# A nanobody against the putative N-acetyltransferase of Ripduovirus RP12

Target sequence: MDIIRLSHEESSGILVQARQFLTGLTHFYPGFDHWFANKVVGSLDSIVLVAMEKNCLAGIALGKVGIEPKLRCVRVHDDLQGSGLGLKLIDRMLSHLESETPHCTVAEEMMHDYSRAFVKRYGFRLSDVTKGEYRQNKLEYHWN

Starting nanobody, numbered sequentially: EVQLVESGGGLVQAGGSLRLSCVASGITEESPGMAWYRQPPGNERDWVATIFFTKLLYADSVKGRFTVSRDNAKNTLYLQMNSLEPEDTATYYCWDYRYNIWGQGTLVTVSS

Here is the predicted structure of the unmutated complex.
Amino acid sequence: MDIIRLSHEESSGILVQARQFLTGLTHFYPGFDHWFANKVVGSLDSIVLVAMEKNCLAGIALGKVGIEPKLRCVRVHDDLQGSGLGLKLIDRMLSHLESETPHCTVAEEMMHDYSRAFVKRYGFRLSDVTKGEYRQNKLEYHWN
Amino acid sequence: EVQLVESGGGLVQAGGSLRLSCVASGITEESPGMAWYRQPPGNERDWVATIFFTKLLYADSVKGRFTVSRDNAKNTLYLQMNSLEPEDTATYYCWDYRYNIWGQGTLVTVSS
Repeated sequence: MDIIRLSHEESSGILVQARQFLTGLTHFYPGFDHWFANKVVGSLDSIVLVAMEKNCLAGIALGKVGIEPKLRCVRVHDDLQGSGLGLKLIDRMLSHLESETPHCTVAEEMMHDYSRAFVKRYGFRLSDVTKGEYRQNKLEYHWN
Repeated sequence: EVQLVESGGGLVQAGGSLRLSCVASGITEESPGMAWYRQPPGNERDWVATIFFTKLLYADSVKGRFTVSRDNAKNTLYLQMNSLEPEDTATYYCWDYRYNIWGQGTLVTVSS
């Protein structure tokens, strides 16, 4: 399994697979498809890491470089949950962002699963909690 | 070792009030916030209220009826629950955002 950084000139089926792989995120982030097209595909500041197995996406990480670096998304194929691939994707993304503590947002459903690793492995700090930012009556947790 | 202990639960009639407490012990570093969750019988744990620094947040189902507060000198989180409804029946848990730990819970039963 290889983790590959996609180039900004990538127009191949990998980007199509990436969007399809992330379709489930519209449940957590209703504006996802528009955001993906504009902020990920159309942005020179974006970093897209994909984990590939036999030409199929096993996982993806999205990030943004700049003055305020961001860890935007980490998603692993359902069959590989708990395999450690998510941590490998985060480790590689942090290297590309040149930041040990980029800003990231976590949905309330995932907060308790990720908070231990964020604190113990990465030293992230919770910076804000908001309600209704993306979904009515739902919390979003801001780190760093 | 940090521990959270909830108390103040009990049996109350609809329309009544209860005040829950969550005492934190073993604190070595200041926490930015704490939260209340509840688990209705046979259901998953749901968020109820958060205090994060000075920010107060409430689930829509309890807004206007419940008040979260914190006494930092006593390391205690409170939940004042007014106008209780049978749907508020649950085990109530506190959570600390810095230590990432749960209490053991306190049962609230609201009868009609």

All structures and binding effects described here were computed, not measured.

## Round 1: F52K and Y97D

Together, F52K in CDR2 and Y97D in CDR3 were expected to reduce affinity greatly. The binder's F52 had rested against target residues L126 through V129, while its Y97 had contacted target M111, L126 and Y141, hydrogen bonding to the last. The variant could not be placed reliably, perhaps because charges suited these partly nonpolar surfaces poorly. The starting design remained the reference, the best design so far and the basis for the next round.

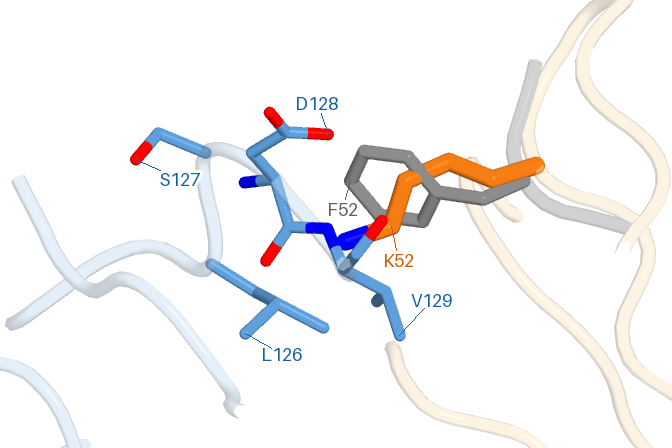
F52K overlaid on the reference pose near target L126 through V129, with the old side chain gray, the new one orange and target residues blue. In every panel, a dashed line is a polar contact in that particular model; the text follows the consensus of the predictions, so the two can differ.

## Round 2: N100D

The CDR3 substitution N100D was expected to reduce affinity sharply and was dropped. The asparagine had hydrogen bonded to target S115; with aspartate, no dependable binding mode emerged. Since the two are similar in size, the added negative charge was a plausible cause.

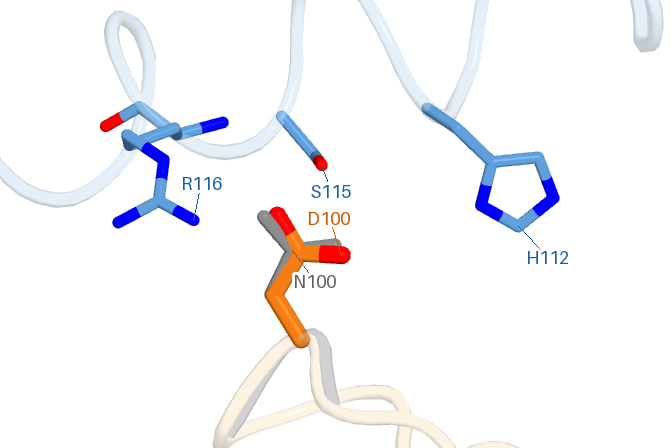
N100D overlaid on the reference pose near target H112, S115 and R116.

## Round 3: A59D

A59D, in CDR2, was expected to enhance affinity and entered the reference. Alanine had only grazed target K131 and N137, whereas aspartate formed a hydrogen bond with N137. A carboxylate is a good acceptor for an amide, so this bond probably explained the gain. The binder's N100 also settled against target S115.

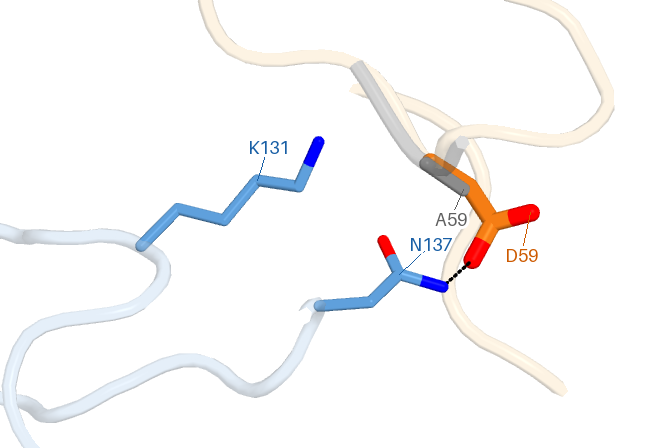
A59D beside target K131 and N137.

## Round 4: G33L, Y97L and R98Q

Combining G33L in CDR1 with Y97L and R98Q in CDR3 was expected to enhance affinity, and all three were kept. Where glycine had made no lasting contact, L33 reached target L126, V129 and Y141. At binder position 97, leucine lay against target Y141 and W143, giving up the tyrosine's hydrogen bond and its contacts with M111 and L126. R98Q removed a positive charge near target R125, leaving a glutamine that brushed target V119.

Elsewhere, binder N100 gained a hydrogen bond to the backbone of target H112, and binder Y37 lost its bond to target Y141. Better nonpolar packing and relief of repulsion may both have helped, but their shares could not be separated.

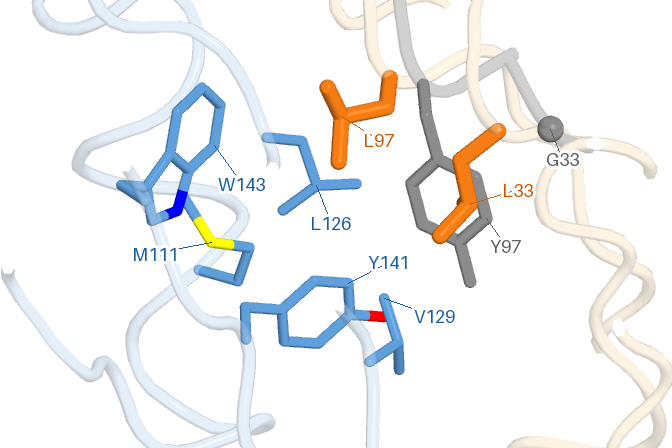
Y97L and G33L among target M111, L126, V129, Y141 and W143.

## Round 5: Y58S and L97M

Y58S in CDR2 with L97M in CDR3 was expected to leave affinity about unchanged, so the reference stood. The nanobody adopted a different pose, in which S58 lacked the tyrosine's backbone hydrogen bond to target K131. Methionine kept contact with target Y141, exchanged W143 for M111 and bonded through its backbone to S115. Gains and losses may have balanced.

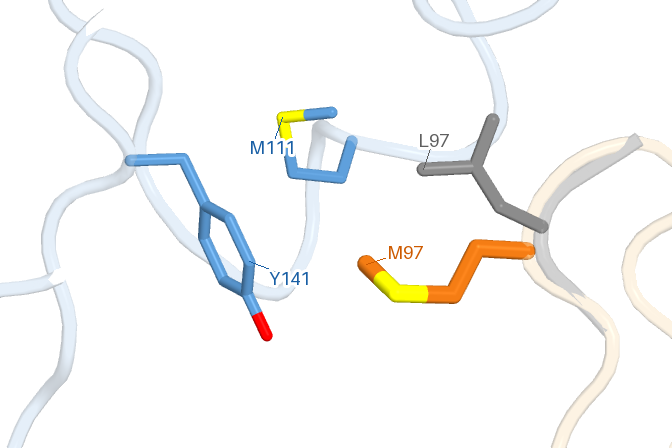
L97M near target M111 and Y141, with the earlier binder overlaid on the new pose.

## Round 6: F52W, W95F and N100Y

F52W in CDR2, joined by W95F and N100Y in CDR3, was expected to reduce affinity substantially and was set aside. Previously, F52 had covered target L126 through D128, W95 had leaned on target H112, and N100 had hydrogen bonded to target H112 and S115. No convincing complex was predicted, so the contacts could not show which change in size mattered.

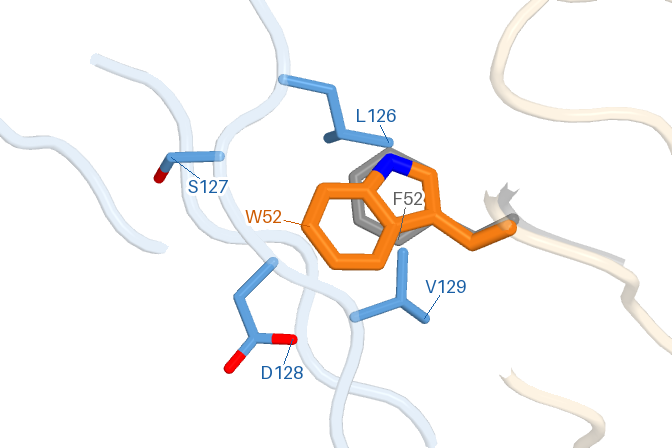
F52W beside target L126 through V129.

## Round 7: F52A

On its own, F52A in CDR2 was expected to reduce affinity greatly, and phenylalanine stayed. Alanine touched only target V129, whereas the ring had spanned L126, S127 and D128. This stretch of the target apparently needed a broad face that a methyl group could not supply.

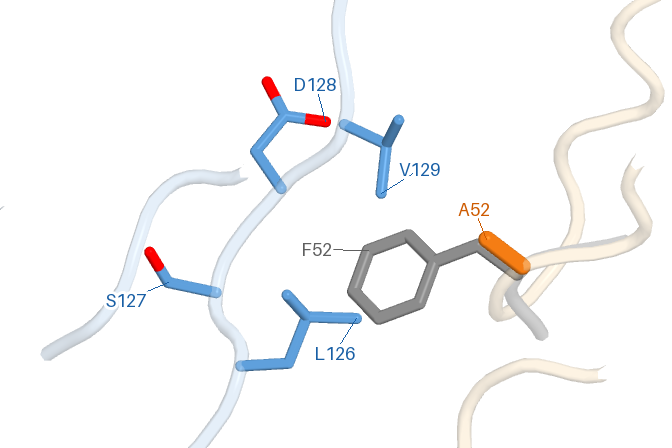
F52A beside target L126 through V129.

## Round 8: F52Y, K55R and L97Y

The CDR2 substitutions F52Y and K55R, with L97Y in CDR3, were expected to reduce affinity markedly and were not kept. Y52 added a hydrogen bond to the backbone of target S127. R55 preserved the lysine's salt bridge to target D128 and its bond to the V129 backbone. Y97 traded target Y141 for M111 and L126 while retaining W143, and binder W95 also reached M111. These seemingly favorable contacts did not explain the loss.

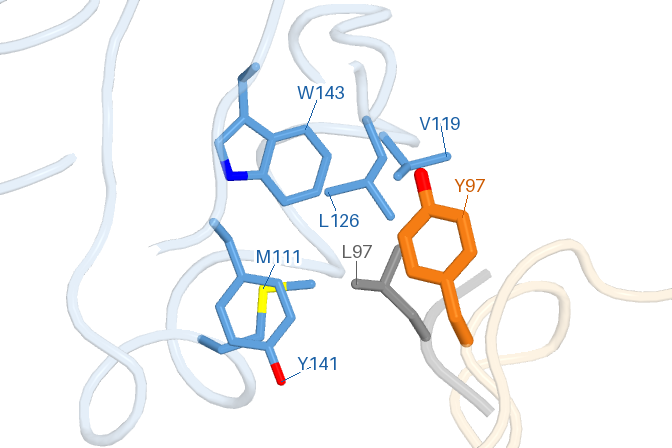
L97Y among target M111, V119, L126, Y141 and W143.

## Round 9: T50P and N100G

Pairing T50P in CDR2 with N100G in CDR3 was expected to enhance affinity, giving a new reference. Proline, like threonine, only skimmed target L139, and glycine surrendered the hydrogen bonds to target H112 and S115.

The new contacts arose elsewhere: binder W47 hydrogen bonded to target E108, and binder W95 met target M111. Against this, binder D46 approached the like-charged E108, and binder L33 and L97 lost target V129 and Y141, respectively. Proline and glycine both alter backbone freedom, so the pair may have helped the nanobody seat itself better.

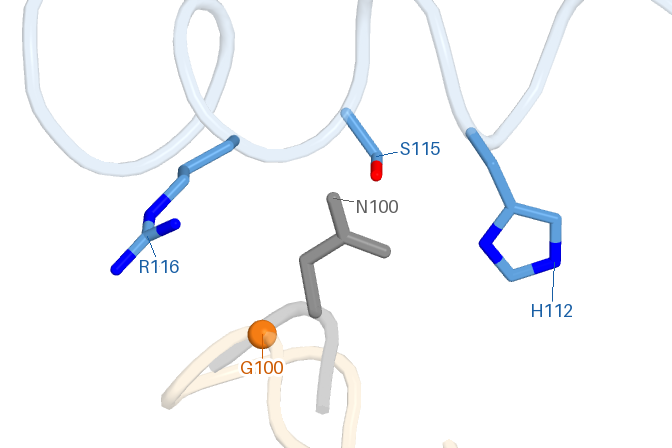
N100G near target H112, S115 and R116.

## Round 10: K55N and L57Y

K55N and L57Y, both in CDR2, were expected to reduce affinity severely and were discarded. K55 had paired with target D128 and bonded to the backbone of V129, the residue on which binder L57 rested. The variant had no reliable placement. Loss of the salt bridge, crowding by the larger ring, or both could have been responsible.

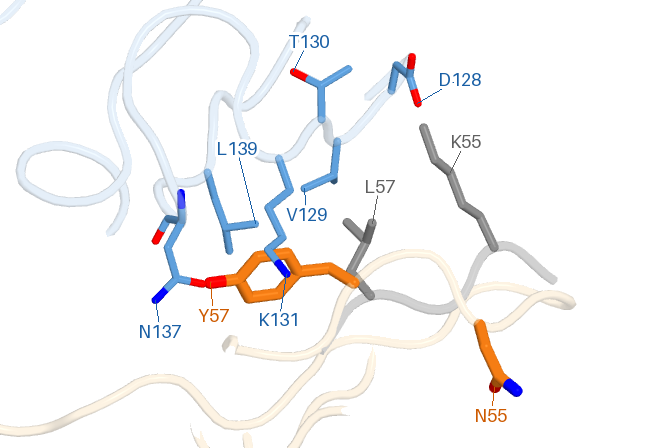
L57Y and K55N overlaid on the reference pose near target D128 through K131, N137 and L139.

## Round 11: L97Y

Tried alone, L97Y in CDR3 was expected to reduce affinity, so leucine was retained. Both side chains contacted target M111, L126 and W143, but only leucine reached V119. Although binder L33 gained target V129 and binder P50 gained target L139, the compact aliphatic side chain seemed to fit this nonpolar patch better than a flat phenol.

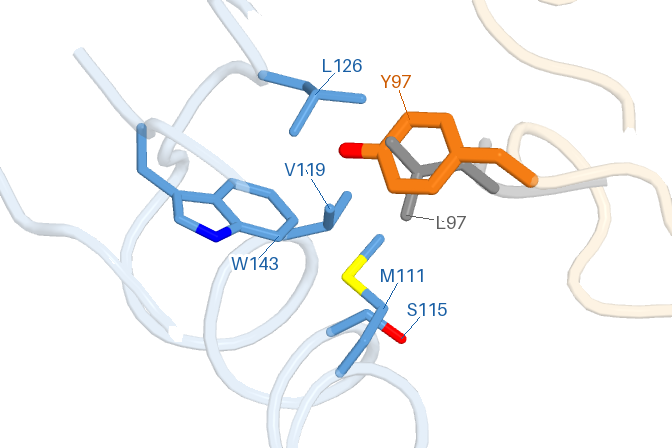
L97Y among target M111, S115, V119, L126 and W143.

## Round 12: L33G and L97F

With L33G in CDR1 and L97F in CDR3, affinity was expected to be much reduced, and the reference held. Glycine abandoned the contacts with target L126 and Y141. Phenylalanine lay against those residues and V129, but left target M111, V119 and W143. Despite gains elsewhere, including a hydrogen bond from binder Y37 to target Y141, one ring apparently could not replace two leucines.

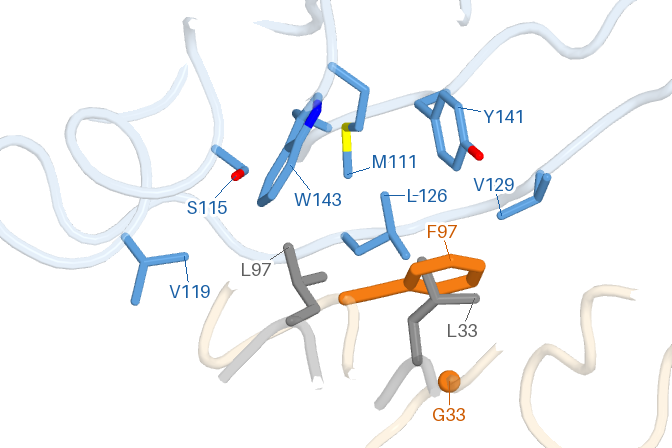
L97F and L33G among target M111, V119, L126, V129, Y141 and W143.

## Round 13: L33I, F52N and Y58Q

L33I in CDR1, alongside F52N and Y58Q in CDR2, was expected to reduce affinity greatly; none was adopted. The original residues had engaged the target at L126 and Y141, L126 through V129, and K131, respectively. No trustworthy pose remained. Losing the ring at binder position 52 recalled round 7, though the other substitutions may have contributed.

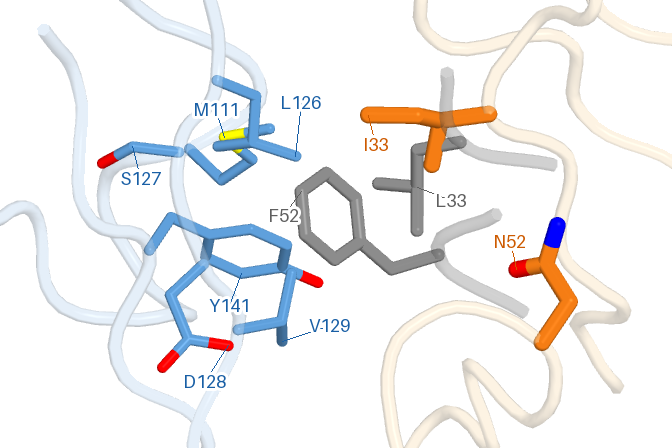
F52N and L33I overlaid on the reference pose near target M111, L126 through V129 and Y141.

## Round 14: Y58V

The single CDR2 substitution Y58V was expected to reduce affinity steeply and was rejected. Tyrosine had bonded to target K131 through its backbone, which valine could in principle also do, yet the predicted complex became uncertain. Serine had been tolerated in round 5, albeit with a second substitution and another pose, so valine's branching near the backbone may have mattered more than loss of the ring.

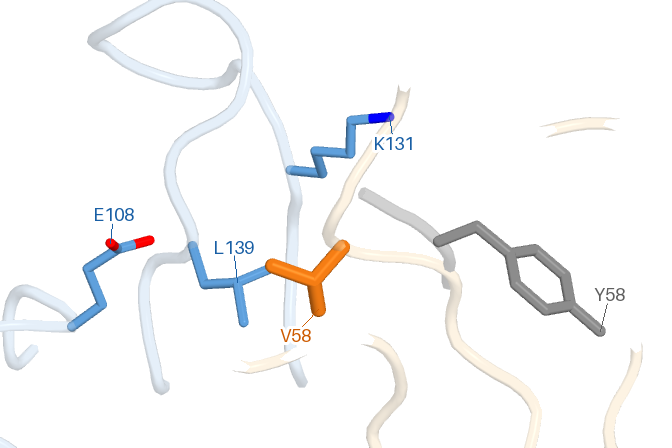
Y58V overlaid on the reference pose near target E108, K131 and L139.

## Round 15: L33G, F52Y and D59A

L33G in CDR1 plus F52Y and D59A in CDR2 was expected to reduce affinity considerably, leaving the reference in place. G33 scarcely reached target L126, and A59 lost the hydrogen bond to target N137. Binder D60 also parted from N137, and binder Y37 switched its bond from target H112 to Y141. The new contacts, including a bond from Y52 to the backbone of target S127, apparently failed to compensate.

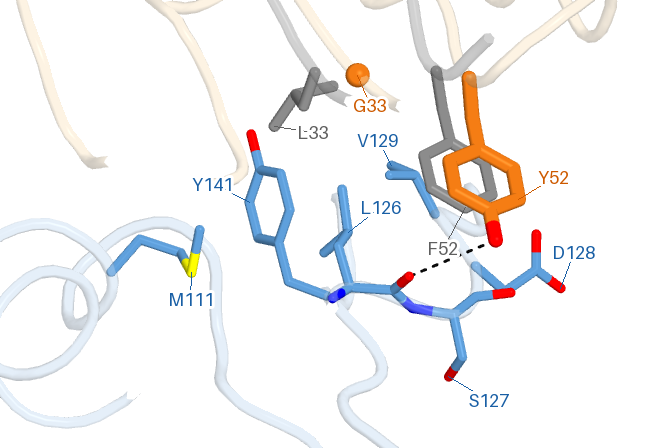
F52Y and L33G near target M111, L126 through V129 and Y141.

## Round 16: F53L

F53L, in CDR2, was expected to have little effect on affinity and was not carried forward. Neither side chain engaged the target consistently, which probably explained the indifference.

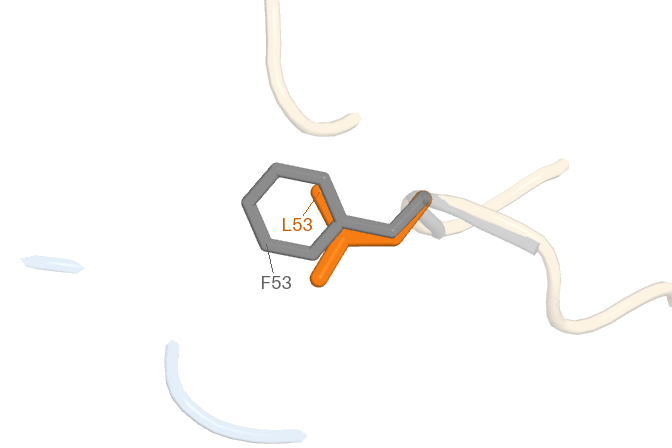
F53L, with no target residue near enough to draw.

## What the predictions favored

The best design came from round 9 and carried G33L, T50P, A59D, Y97L, R98Q and N100G. Together these were expected to enhance affinity greatly over the start, and the interface was predicted with confidence.

Final nanobody: EVQLVESGGGLVQAGGSLRLSCVASGITEESPLMAWYRQPPGNERDWVAPIFFTKLLYDDSVKGRFTVSRDNAKNTLYLQMNSLEPEDTATYYCWDLQYGIWGQGTLVTVSS

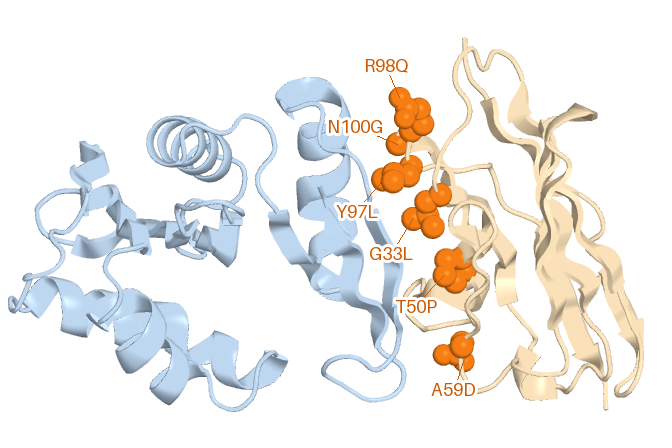
The final complex, with the target pale blue, the binder pale orange and side chains differing from the start as orange spheres.

The predictions favored a nonpolar center: phenylalanine at binder position 52 across target L126 through V129, and leucines at 33 and 97 sharing target M111, V119, L126, Y141 and W143. Around it lay complementary polar pairs, with binder K55 meeting target D128, and binder D59 and D60 meeting target N137 and K131. The binder's aromatic Y37, W95 and W102 surrounded target H112, and its W47 lay on target E108, K131 and L139, though none was varied alone. P50 and G100 were favored as a pair.

The binder substitutions to avoid, each disfavored alone, were alanine at 52, valine at 58, aspartate at 100 and, with L33 present, tyrosine at 97. Combinations that placed polar residues at 52 or removed L33 or K55 also fared poorly. Overall, the predictions appeared to reward close fit more consistently than added hydrogen bonds.